# Antibody interface with a DUF427 protein

A lone phenylalanine was the only aromatic residue at this site on the DUF427 domain-containing protein from Paracoccaceae. It lay in a loop whose preceding residues were charged at first, then mostly small and nonpolar. Nothing was tested at the bench: the structures and all effects on binding were model predictions.

Target sequence: MASDIRIRKVPGRWVVRSDGAVLAETADALELEEDTLAPIILFPREDVAMAFLDAEGREDRALGTTQHFALVDASTTTPAVAWSVETPHADAARLAGHIAFDMRKVTVERL

Starting antibody Fv: VH: EVQLVESGGGLVQPGGSLRLSCAASEFTITDYLMSWVRQAPGKGLEWVSVIITRFQTHYADSVKGRFTISRDSSKNTLYLQMNSLRAEDTAVYYCARSRSKGPLEYWGQGTLVTVSS VL: DIQMTQPPSPLFASVGDRVTITCRASQSIDSSLAWYQQKPGKAPKLLIYKASNLQSGVPSRFSGSGSETEFTLTISSLQPDDFATYYCQQYYTYPLTFGQGTKVEIK

Predicted complex (target, then binder):
């Protein structure tokens, strides 16, 4: 099964912020690299504030079935802030149980 | 239906410790905010603590440094470790579930903690 | 911290009365306010969230209004089951805080 992806554990403590709220923080982040795309940092689900995320849609993608999430606060809903690969294909199996964020909508940074 | 069942309350001397448990069913506790709220006999409600993730917790000033909120996802159970207990900690302790900061949509039945010489 | 203030207890009323309970926040909380009902020996029950939204399963005689700093819970026609203590609570910022409660008692 050929694949153009690489998945590795990255060093350091990583955080996701949205306008002052911390959506995630971990020392166990993964990096997904796909050949021509910017690397994606993924967070173990246990380290994500899942209570702030509403499931909104699923679709089949190259890595597997992908669940999308909106960010919900008391007065607003921001669509498509995060996603997870729920049933990853074999070469993406390490992504199971991890959440990625759209860096155009939230800040992902190493501390 | 969603259920929250507190346990671990009892009589303890001042300066003692106690660990409360809150067993959740019909939902995964790591998908929600889980809070402890207490009520002293004949008094009003006081929010005590919340856990959002293992790194994101908040406490009322009255319990900071003495109480620790935690959870065990494999047991779907919320905990409150209470150390250096004082008479004013005497209360019924409820666990409660919310989305975001609130509201507290589901509550357990409560467990009584009595701190007395 | 945001202080929540309710009128002194008890509030005396008769079955059929229109009952209003006020709640004042020490600073604006937008509409991040909940109302709870509590009967002796039982846990609180959520009635209203976001100041005016009725929780599923709550009778329509309950309603909420207000925003910013002043909020009202209304019972349009008090029923025997409505004699209880009512708490407002802000969830705008931590620490979450409750009003001291307003007990509705039979006149």
């Amino acid at each position: 099964m050929a694949s153009d992806i690489r998945i590795r554990k990255v060093p350091g403590r990583w955080v996701v912020r949205s306008d002052g709220a911390v959506l995630a923080e971990t020392a166990d982040a993964l990096e997904l690299e796909e050949d021509t795309l910017a690397p994606i940092i993924l967070f173990p689900r246990e380290d994500v504030a899942m209570a702030f995320l509403d499931a909104e849609g699923r679709e089949d993608r190259a890595l597997g079935t992908t669940q999308h999430f909106a960010l919900v606060d008391a007065s607003t809903t921001t669509p498509a802030v995060a996603w997870s690969v729920e049933t990853p294909h074999a070469d993406a199996a390490r992504l199971a149980g991890h959440i990625a964020f759209d860096m155009r909508k939230v800040t992902v940074e190493r501390l | 239906e969603v259920q929250l069942v507190e346990s671990g309350g009892g009589l303890v001397q001042p300066g003692g410790s106690l660990r409360l448990s809150c067993a959740a069913s019909e939902f995964t506790i790591t998908d929600y905010l889980m809070s402890w709220v207490r009520q002293a006999p004949g008094k009003g409600l006081e929010w005590v603590s919340v856990i959002i993730t293992r790194f994101q917790t908040h406490y009322a000033d009255s319990v900071k440094g003495r109480f620790t909120i935690s959870r065990d996802s494999s047991k779907n159970t919320l905990y409150l470790q209470m150390n250096s207990l004082r008479a004013e900690d005497t209360a019924v302790y409820y666990c409660a579930r919310s989305r975001s900061k609130g509201p507290l949509e589901y509550w357990g039945q409560g467990t009584l903690v009595t701190v007395s010489s | 911290d945001i202080q929540m203030t309710q009128p002194p207890s008890p509030l005396f009323a008769s079955v059929g009365d229109r009952v209003t309970i006020t709640c004042r926040a020490s600073q604006s909380i937008d509409s991040s306010l909940a109302w709870y009902q509590q009967k002796p020996g039982k846990a609180p029950k959520l009635l209203i969230y976001k100041a005016s939204n009725l929780q599923s399963g709550v009778p329509s005689r309950f309603s909420g209004s207000g925003s910013e700093t002043e909020f009202t819970l209304t019972i349009s026609s008090l029923q025997p089951d409505d004699f209880a203590t009512y708490y407002c609570q802000q969830y705008y910022t931590y620490p979450l805080t409750f009003g001291q409660g307003t007990k509705v008692e039979i006149k």

Numbering is sequential along each chain. Antibody residues are marked heavy or light, and unmarked residues belong to the target. Each candidate was made from the reference, meaning the best design up to that point, and compared with it.

## CDR-H2 against the D47–F52 stretch

The first candidate carried heavy T53M, at a threonine that rested against D47, V48 and A49. The result was a large predicted loss. The complex could no longer be placed with confidence, which suggested that methionine was too long for a spot so close to the target loop. The starting design remained the reference.

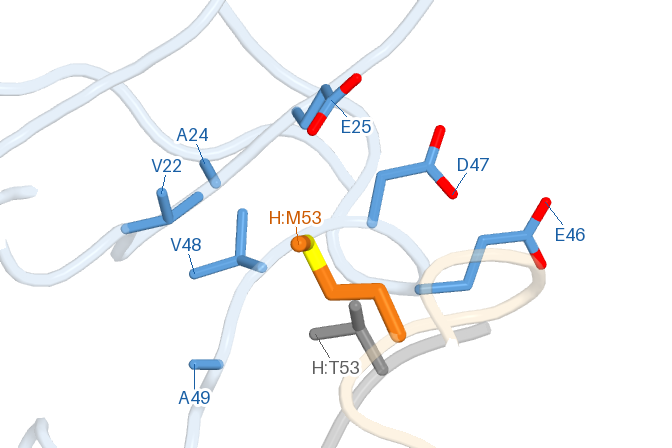
Heavy T53M near D47, V48 and A49, with the old side chain in gray, the new one in orange and target residues in blue. In every panel, a dashed line is a polar contact in that particular model; the text follows the consensus of the predictions, so the two can differ.

Next door, heavy I52Y replaced an isoleucine that made nonpolar contact with A49 and F52. This candidate ranked far worse and was dropped. Its binding geometry was also uncertain, so any explanation was tentative, but a rigid tyrosine ring may not have fitted where the compact isoleucine had.

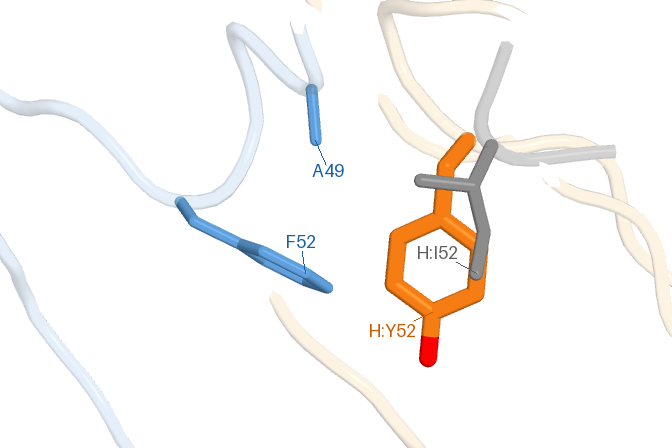
Heavy I52Y, laid onto the earlier design's pose, with A49 and F52.

Heavy T53S removed a methyl group from the threonine lying along D47, V48 and A49. Predicted binding was stronger, and this became the reference. Serine touched only D47, and heavy F55 left E25, but heavy R54 gained a backbone-to-backbone hydrogen bond with E46. The smaller residue probably let the two main chains settle closer together.

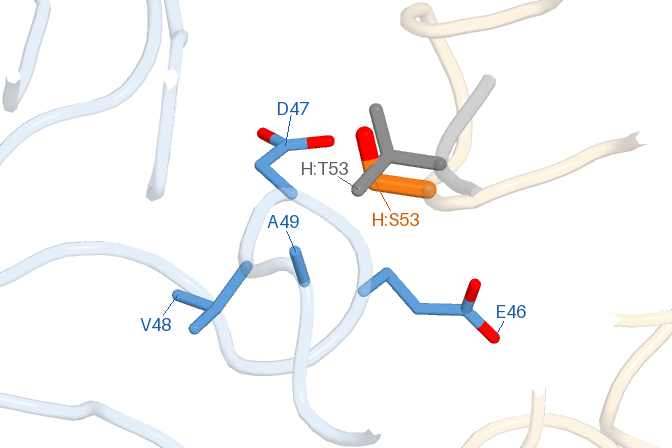
Heavy T53S with E46, D47, V48 and A49.

## CDR-H1 and CDR-H3 on the flanks

Two swaps came together in heavy T30V and heavy K101Y. The threonine had only grazed E46 and M50, and the lysine had no lasting contact with the target. The pair gave a predicted gain, and both were carried forward.

Heavy V30 leaned on R45, while heavy Y101 lay against F52, D73 and A74. Heavy R54 added a salt bridge to E46 and heavy S100 a hydrogen bond to the A51 backbone, although heavy L33 lost touch with F52. Both new side chains plausibly helped by covering more target surface, but this candidate could not divide the credit.

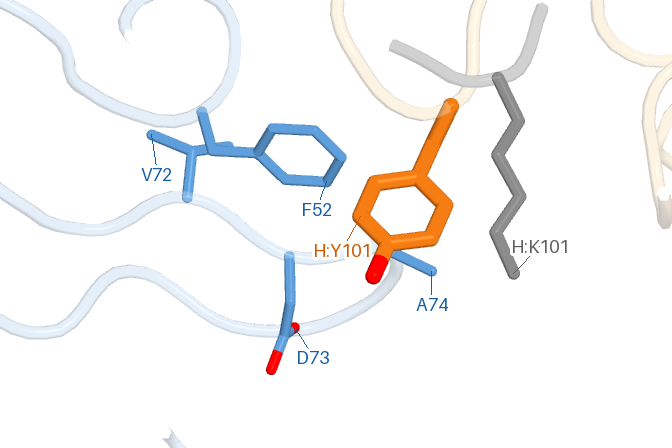
Heavy K101Y with F52, V72, D73 and A74.

## The acidic patch

Heavy R54K kept the positive charge of an arginine that formed salt bridges with D28, E46 and D47, lay against E46 and hydrogen-bonded to its backbone. Predicted binding was much weaker, and arginine stayed. Lysine hardly reached E46 or D47, and heavy F55 came away from D47. Charge alone was evidently not enough: arginine's longer reach and broad guanidinium group probably suited these scattered carboxylates.

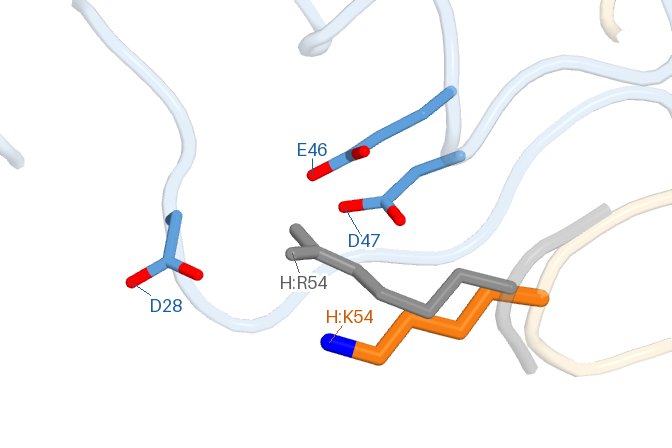
Heavy R54K with D28, E46 and D47.

## The surface around F52

Heavy Y101G removed the ring that covered F52, D73 and A74. The swap was expected to hurt and was not kept. Glycine made no stable contact, heavy R99 lost its contact with A51, and heavy S100 merely touched A51 instead of hydrogen-bonding to it. This suggested that the tyrosine contributed in its own right, perhaps also by steadying CDR-H3.

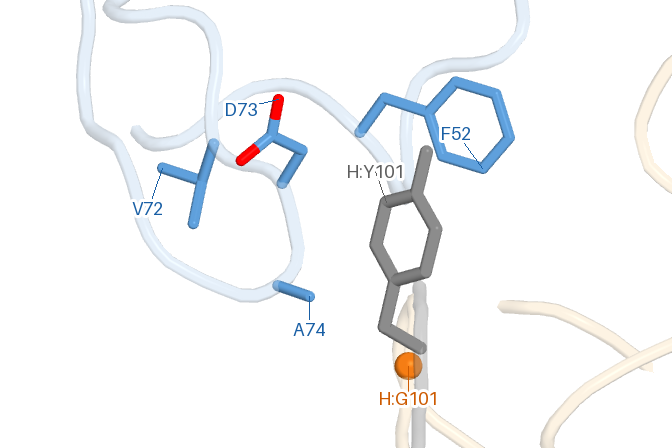
Heavy Y101G with F52, V72, D73 and A74.

In CDR-H1, heavy L33F enlarged a leucine that rested on A51. It ranked worse, so leucine remained. The phenylalanine reached both A51 and F52, and the contacts therefore did not explain the loss.

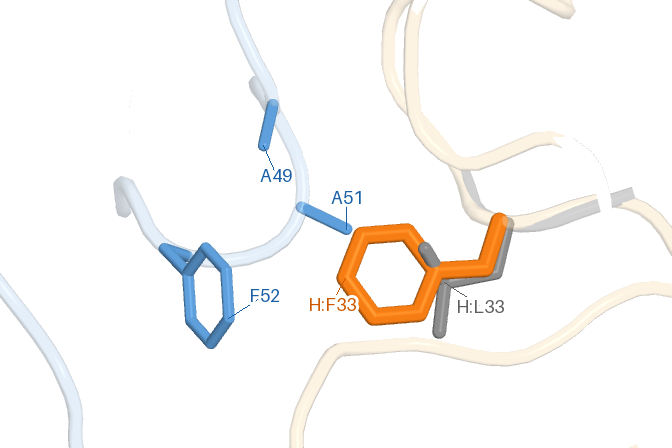
Heavy L33F with A49, A51 and F52.

## CDR-H2 beside D47

Heavy S53K put a long, positive side chain in place of the serine touching D47. A large predicted loss followed, and serine was retained. No reliable arrangement of the complex emerged. As with methionine, lack of room was the likely problem, and the nearby acidic residues apparently could not make up for it.

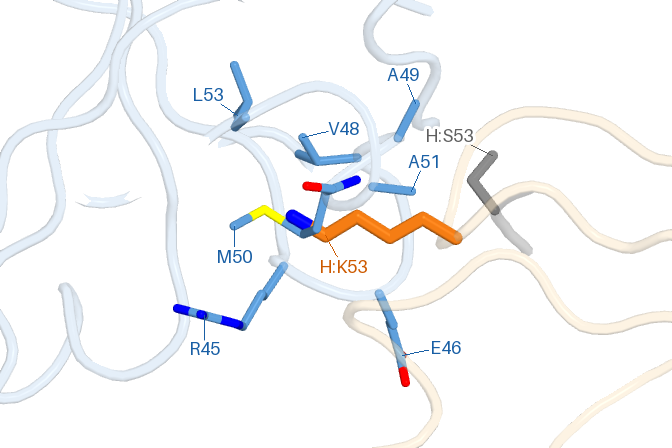
Heavy S53K, laid onto the earlier design's pose, with R45, E46, V48, A49 and M50.

## CDR-H3 along the A51 backbone

Heavy S100N changed a serine that hydrogen-bonded to the A51 backbone and touched F52. The swap was expected to help, and the candidate took over as the reference. Asparagine bonded to A51 through its own backbone and reached V72, while heavy L33 regained F52. The slightly longer residue may have seated the loop better between A51 and V72.

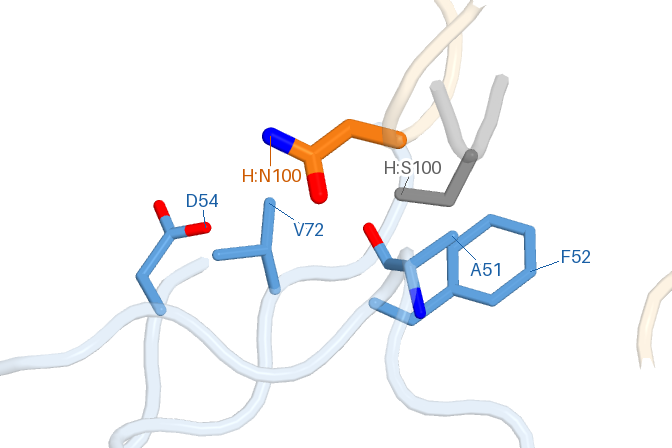
Heavy S100N with A51, F52, D54 and V72.

## The CDR-H2 tip

Heavy F55Q exchanged a phenylalanine lying against D47 for a polar amide. It ranked better and was adopted. Glutamine hydrogen-bonded to R13 and D47 and made close contact with E25 and D47. An amide can both donate and accept hydrogen bonds, which probably suited this mixture of charges better than a nonpolar ring. The predicted gain came despite the loss of the salt bridge from heavy R54 to D28 and a hydrogen bond from heavy R71 to the E46 backbone.

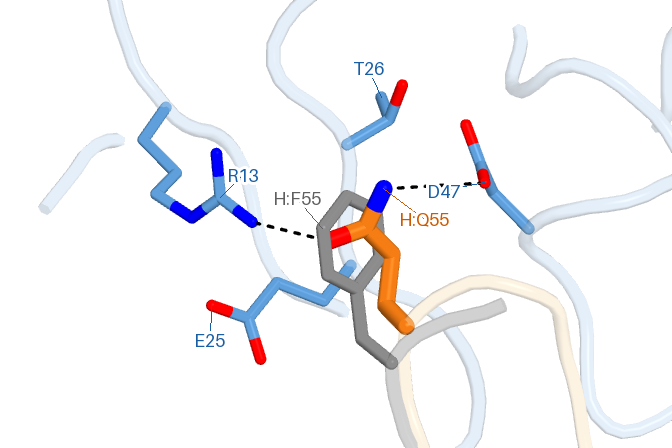
Heavy F55Q with R13, E25, T26 and D47.

The next candidate combined heavy R54H and heavy Q56L. The arginine had a salt bridge with D47, plus side-chain contact and a backbone bond with E46. The glutamine lay against V22 and hydrogen-bonded to its backbone. Predicted binding was far weaker, and neither swap was kept.

Histidine retained only the backbone bond, leucine scarcely met V22, and heavy Q55 let go of D47. Heavy I52 reached F52 and heavy R71 bonded to the E46 backbone again, apparently without compensating. Lost polar contacts were the likely cause, though neither swap could be singled out.

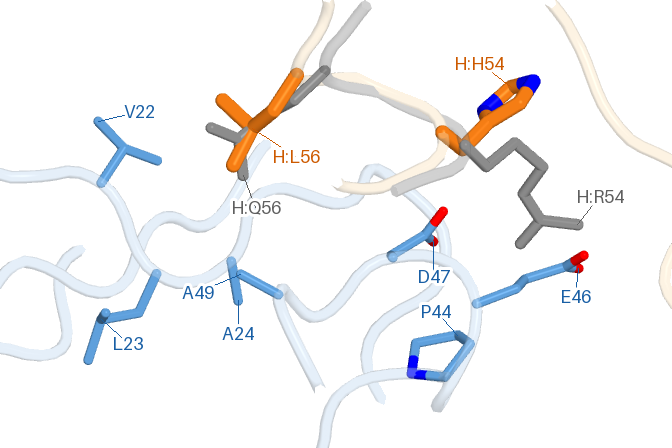
Heavy R54H and heavy Q56L with V22, L23, A24, E46 and D47.

## CDR-H3 from A51 to A74

Heavy Y101I substituted a branched aliphatic side chain for the ring on F52, D73 and A74. This brought a predicted loss, leaving the reference unchanged. Isoleucine only brushed F52, and heavy N100 lost V72, although heavy R71 and light K50 gained hydrogen bonds to the backbones of E46 and A74, respectively. The patch seemed to need a flat face more than simple hydrophobicity.

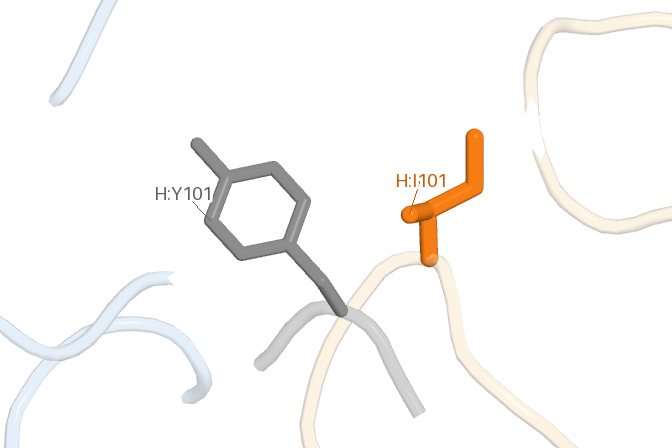
Heavy Y101I, with the old binder laid onto the new pose and no target residue close enough to be drawn.

Heavy R99D and heavy N100T were tried as a pair. The arginine touched A51, hydrogen-bonded to the L53 backbone and formed a salt bridge with D54, while the asparagine held the A51 backbone and touched V72. The candidate ranked far worse and was set aside.

Aspartate kept only a faint contact with A51, and threonine made no consistent contact. Heavy L33 lost F52, while light K50 gained a bond to the A74 backbone. A negative charge near D54 and the loss of both bonds to the target backbone could each have mattered, but the effects were not separable.

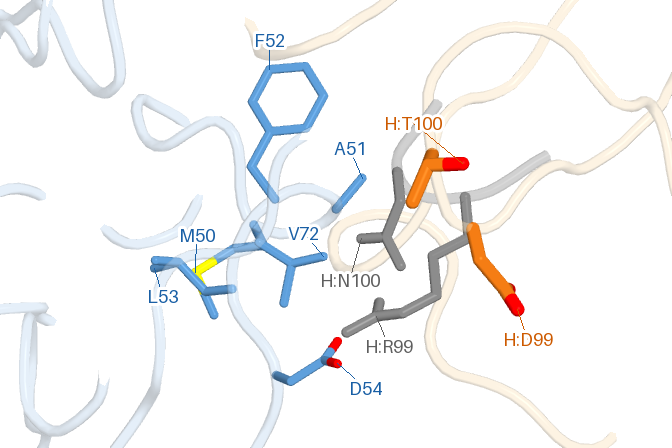
Heavy R99D and heavy N100T with A51, F52, L53, D54 and V72.

## The charged run from R45 to D47

Heavy D31P and heavy R54W altered two charged residues at once. The aspartate had a salt bridge with R45, and the arginine had one with D47 as well as its contacts with E46. Together the swaps were expected to hurt badly, and both were discarded. The model found no convincing way to dock the variant. Neither replacement could form a salt bridge, and proline's rigidity or tryptophan's bulk may have added strain, but their shares were unknown.

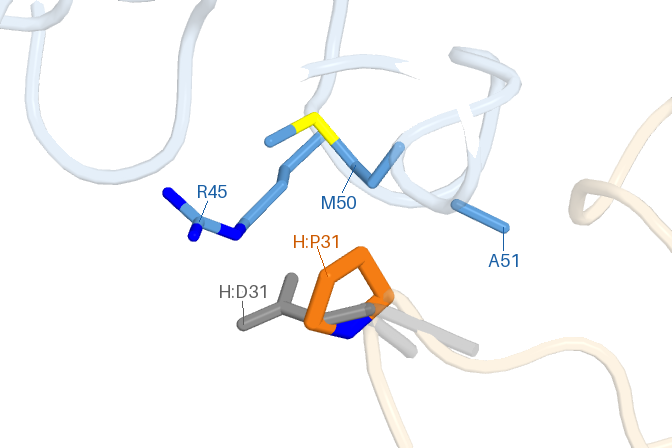
Heavy D31P, laid onto the earlier design's pose, with R45, M50 and A51.

## CDR-H3 near D54 and D73

Heavy Y101H placed a smaller, more polar ring at the position covering F52, D73 and A74. Predicted binding was about the same, and the reference kept tyrosine. Histidine touched the same residues, consistent with flat shape mattering more than the particular ring.

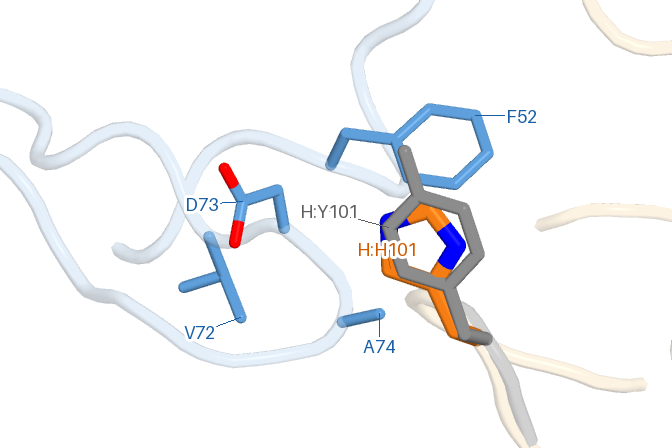
Heavy Y101H with F52, V72, D73 and A74.

Heavy R99K shortened the basic residue that touched A51, bonded to the L53 backbone and paired with D54. The candidate ranked about level and did not replace the reference. Lysine preserved the A51 and L53 contacts but not the salt bridge, while heavy N100 picked up a hydrogen bond to D54. That salt bridge thus appeared dispensable, at least when a neighbor could engage D54.

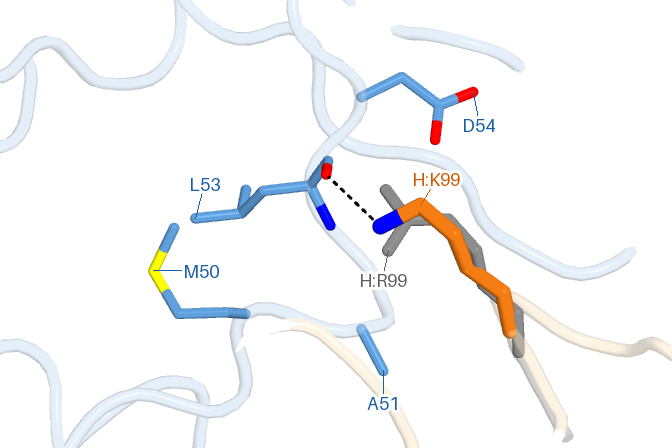
Heavy R99K with M50, A51, L53 and D54.

Heavy Y101F took only the hydroxyl off the tyrosine resting on F52, D73 and A74. There was no clear predicted gain or loss, so tyrosine stayed. Phenylalanine covered the same patch, implying that the hydroxyl added little.

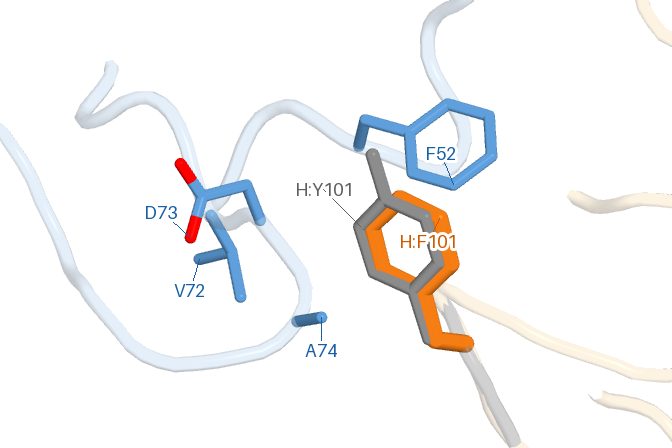
Heavy Y101F with F52, V72, D73 and A74.

## CDR-H2 at E46 and D47

Heavy R54L put a nonpolar residue in place of the arginine that lay against E46, bonded to its backbone and paired with D47. Predicted binding was weaker, and the swap was rejected. Leucine lost the D47 salt bridge but kept both E46 contacts, and heavy R71 gained a salt bridge and a hydrogen bond to E46. That preserved hold on E46 may explain why the loss was milder than with lysine, although the two were compared with different references.

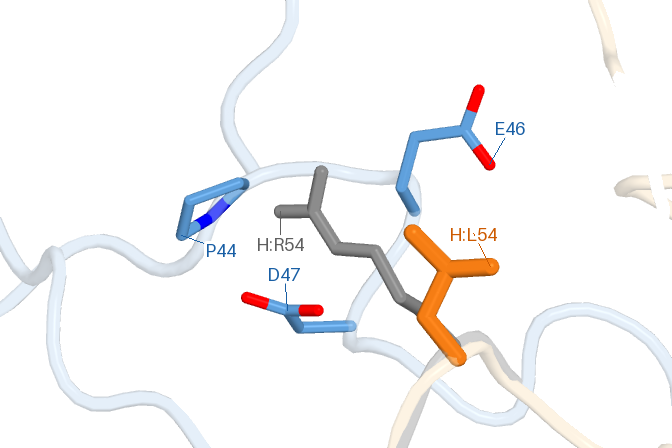
Heavy R54L with P44, E46 and D47.

## The whole interface

The best design was the reference established by heavy F55Q, carrying heavy T30V, T53S, F55Q, S100N and K101Y. It ranked far better than the start, and its interface was predicted with confidence.

Final antibody Fv: VH: EVQLVESGGGLVQPGGSLRLSCAASEFTIVDYLMSWVRQAPGKGLEWVSVIISRQQTHYADSVKGRFTISRDSSKNTLYLQMNSLRAEDTAVYYCARSRNYGPLEYWGQGTLVTVSS VL: DIQMTQPPSPLFASVGDRVTITCRASQSIDSSLAWYQQKPGKAPKLLIYKASNLQSGVPSRFSGSGSETEFTLTISSLQPDDFATYYCQQYYTYPLTFGQGTKVEIK

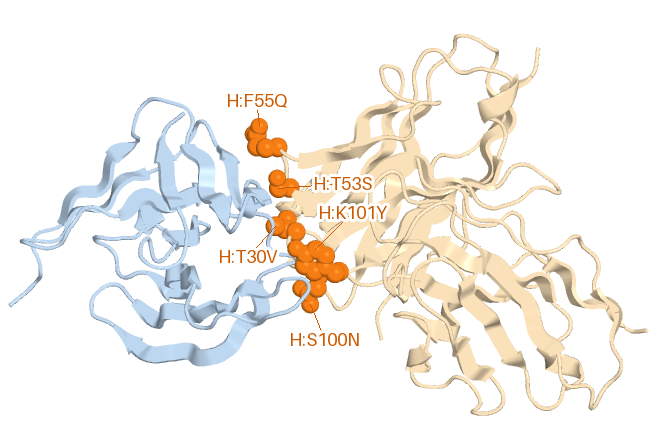
The final complex, with the target in pale blue, the binder in pale orange and side chains that differ from the start as orange spheres.

The predictions favored a heavy-chain interface following the target from R45 to D54. In CDR-H2, they preferred a small serine at heavy 53, arginine at heavy 54 for E46 and D47, and glutamine at heavy 55 to link R13 with D47. In CDR-H3, they favored asparagine at heavy 100 and a flat aromatic ring at heavy 101 over F52, D73 and A74, where tyrosine, phenylalanine and histidine were comparable. Either arginine or lysine served at heavy 99, bonding to the L53 backbone.

Heavy V30 and heavy D31 against R45, and heavy Q56 against V22, also belonged to the favored interface, though none was tested alone. The predictions argued against long side chains at heavy 53, larger aromatic replacements for heavy L33 or heavy I52, losing the ring at heavy 101, and replacing heavy R54, even with another positive charge.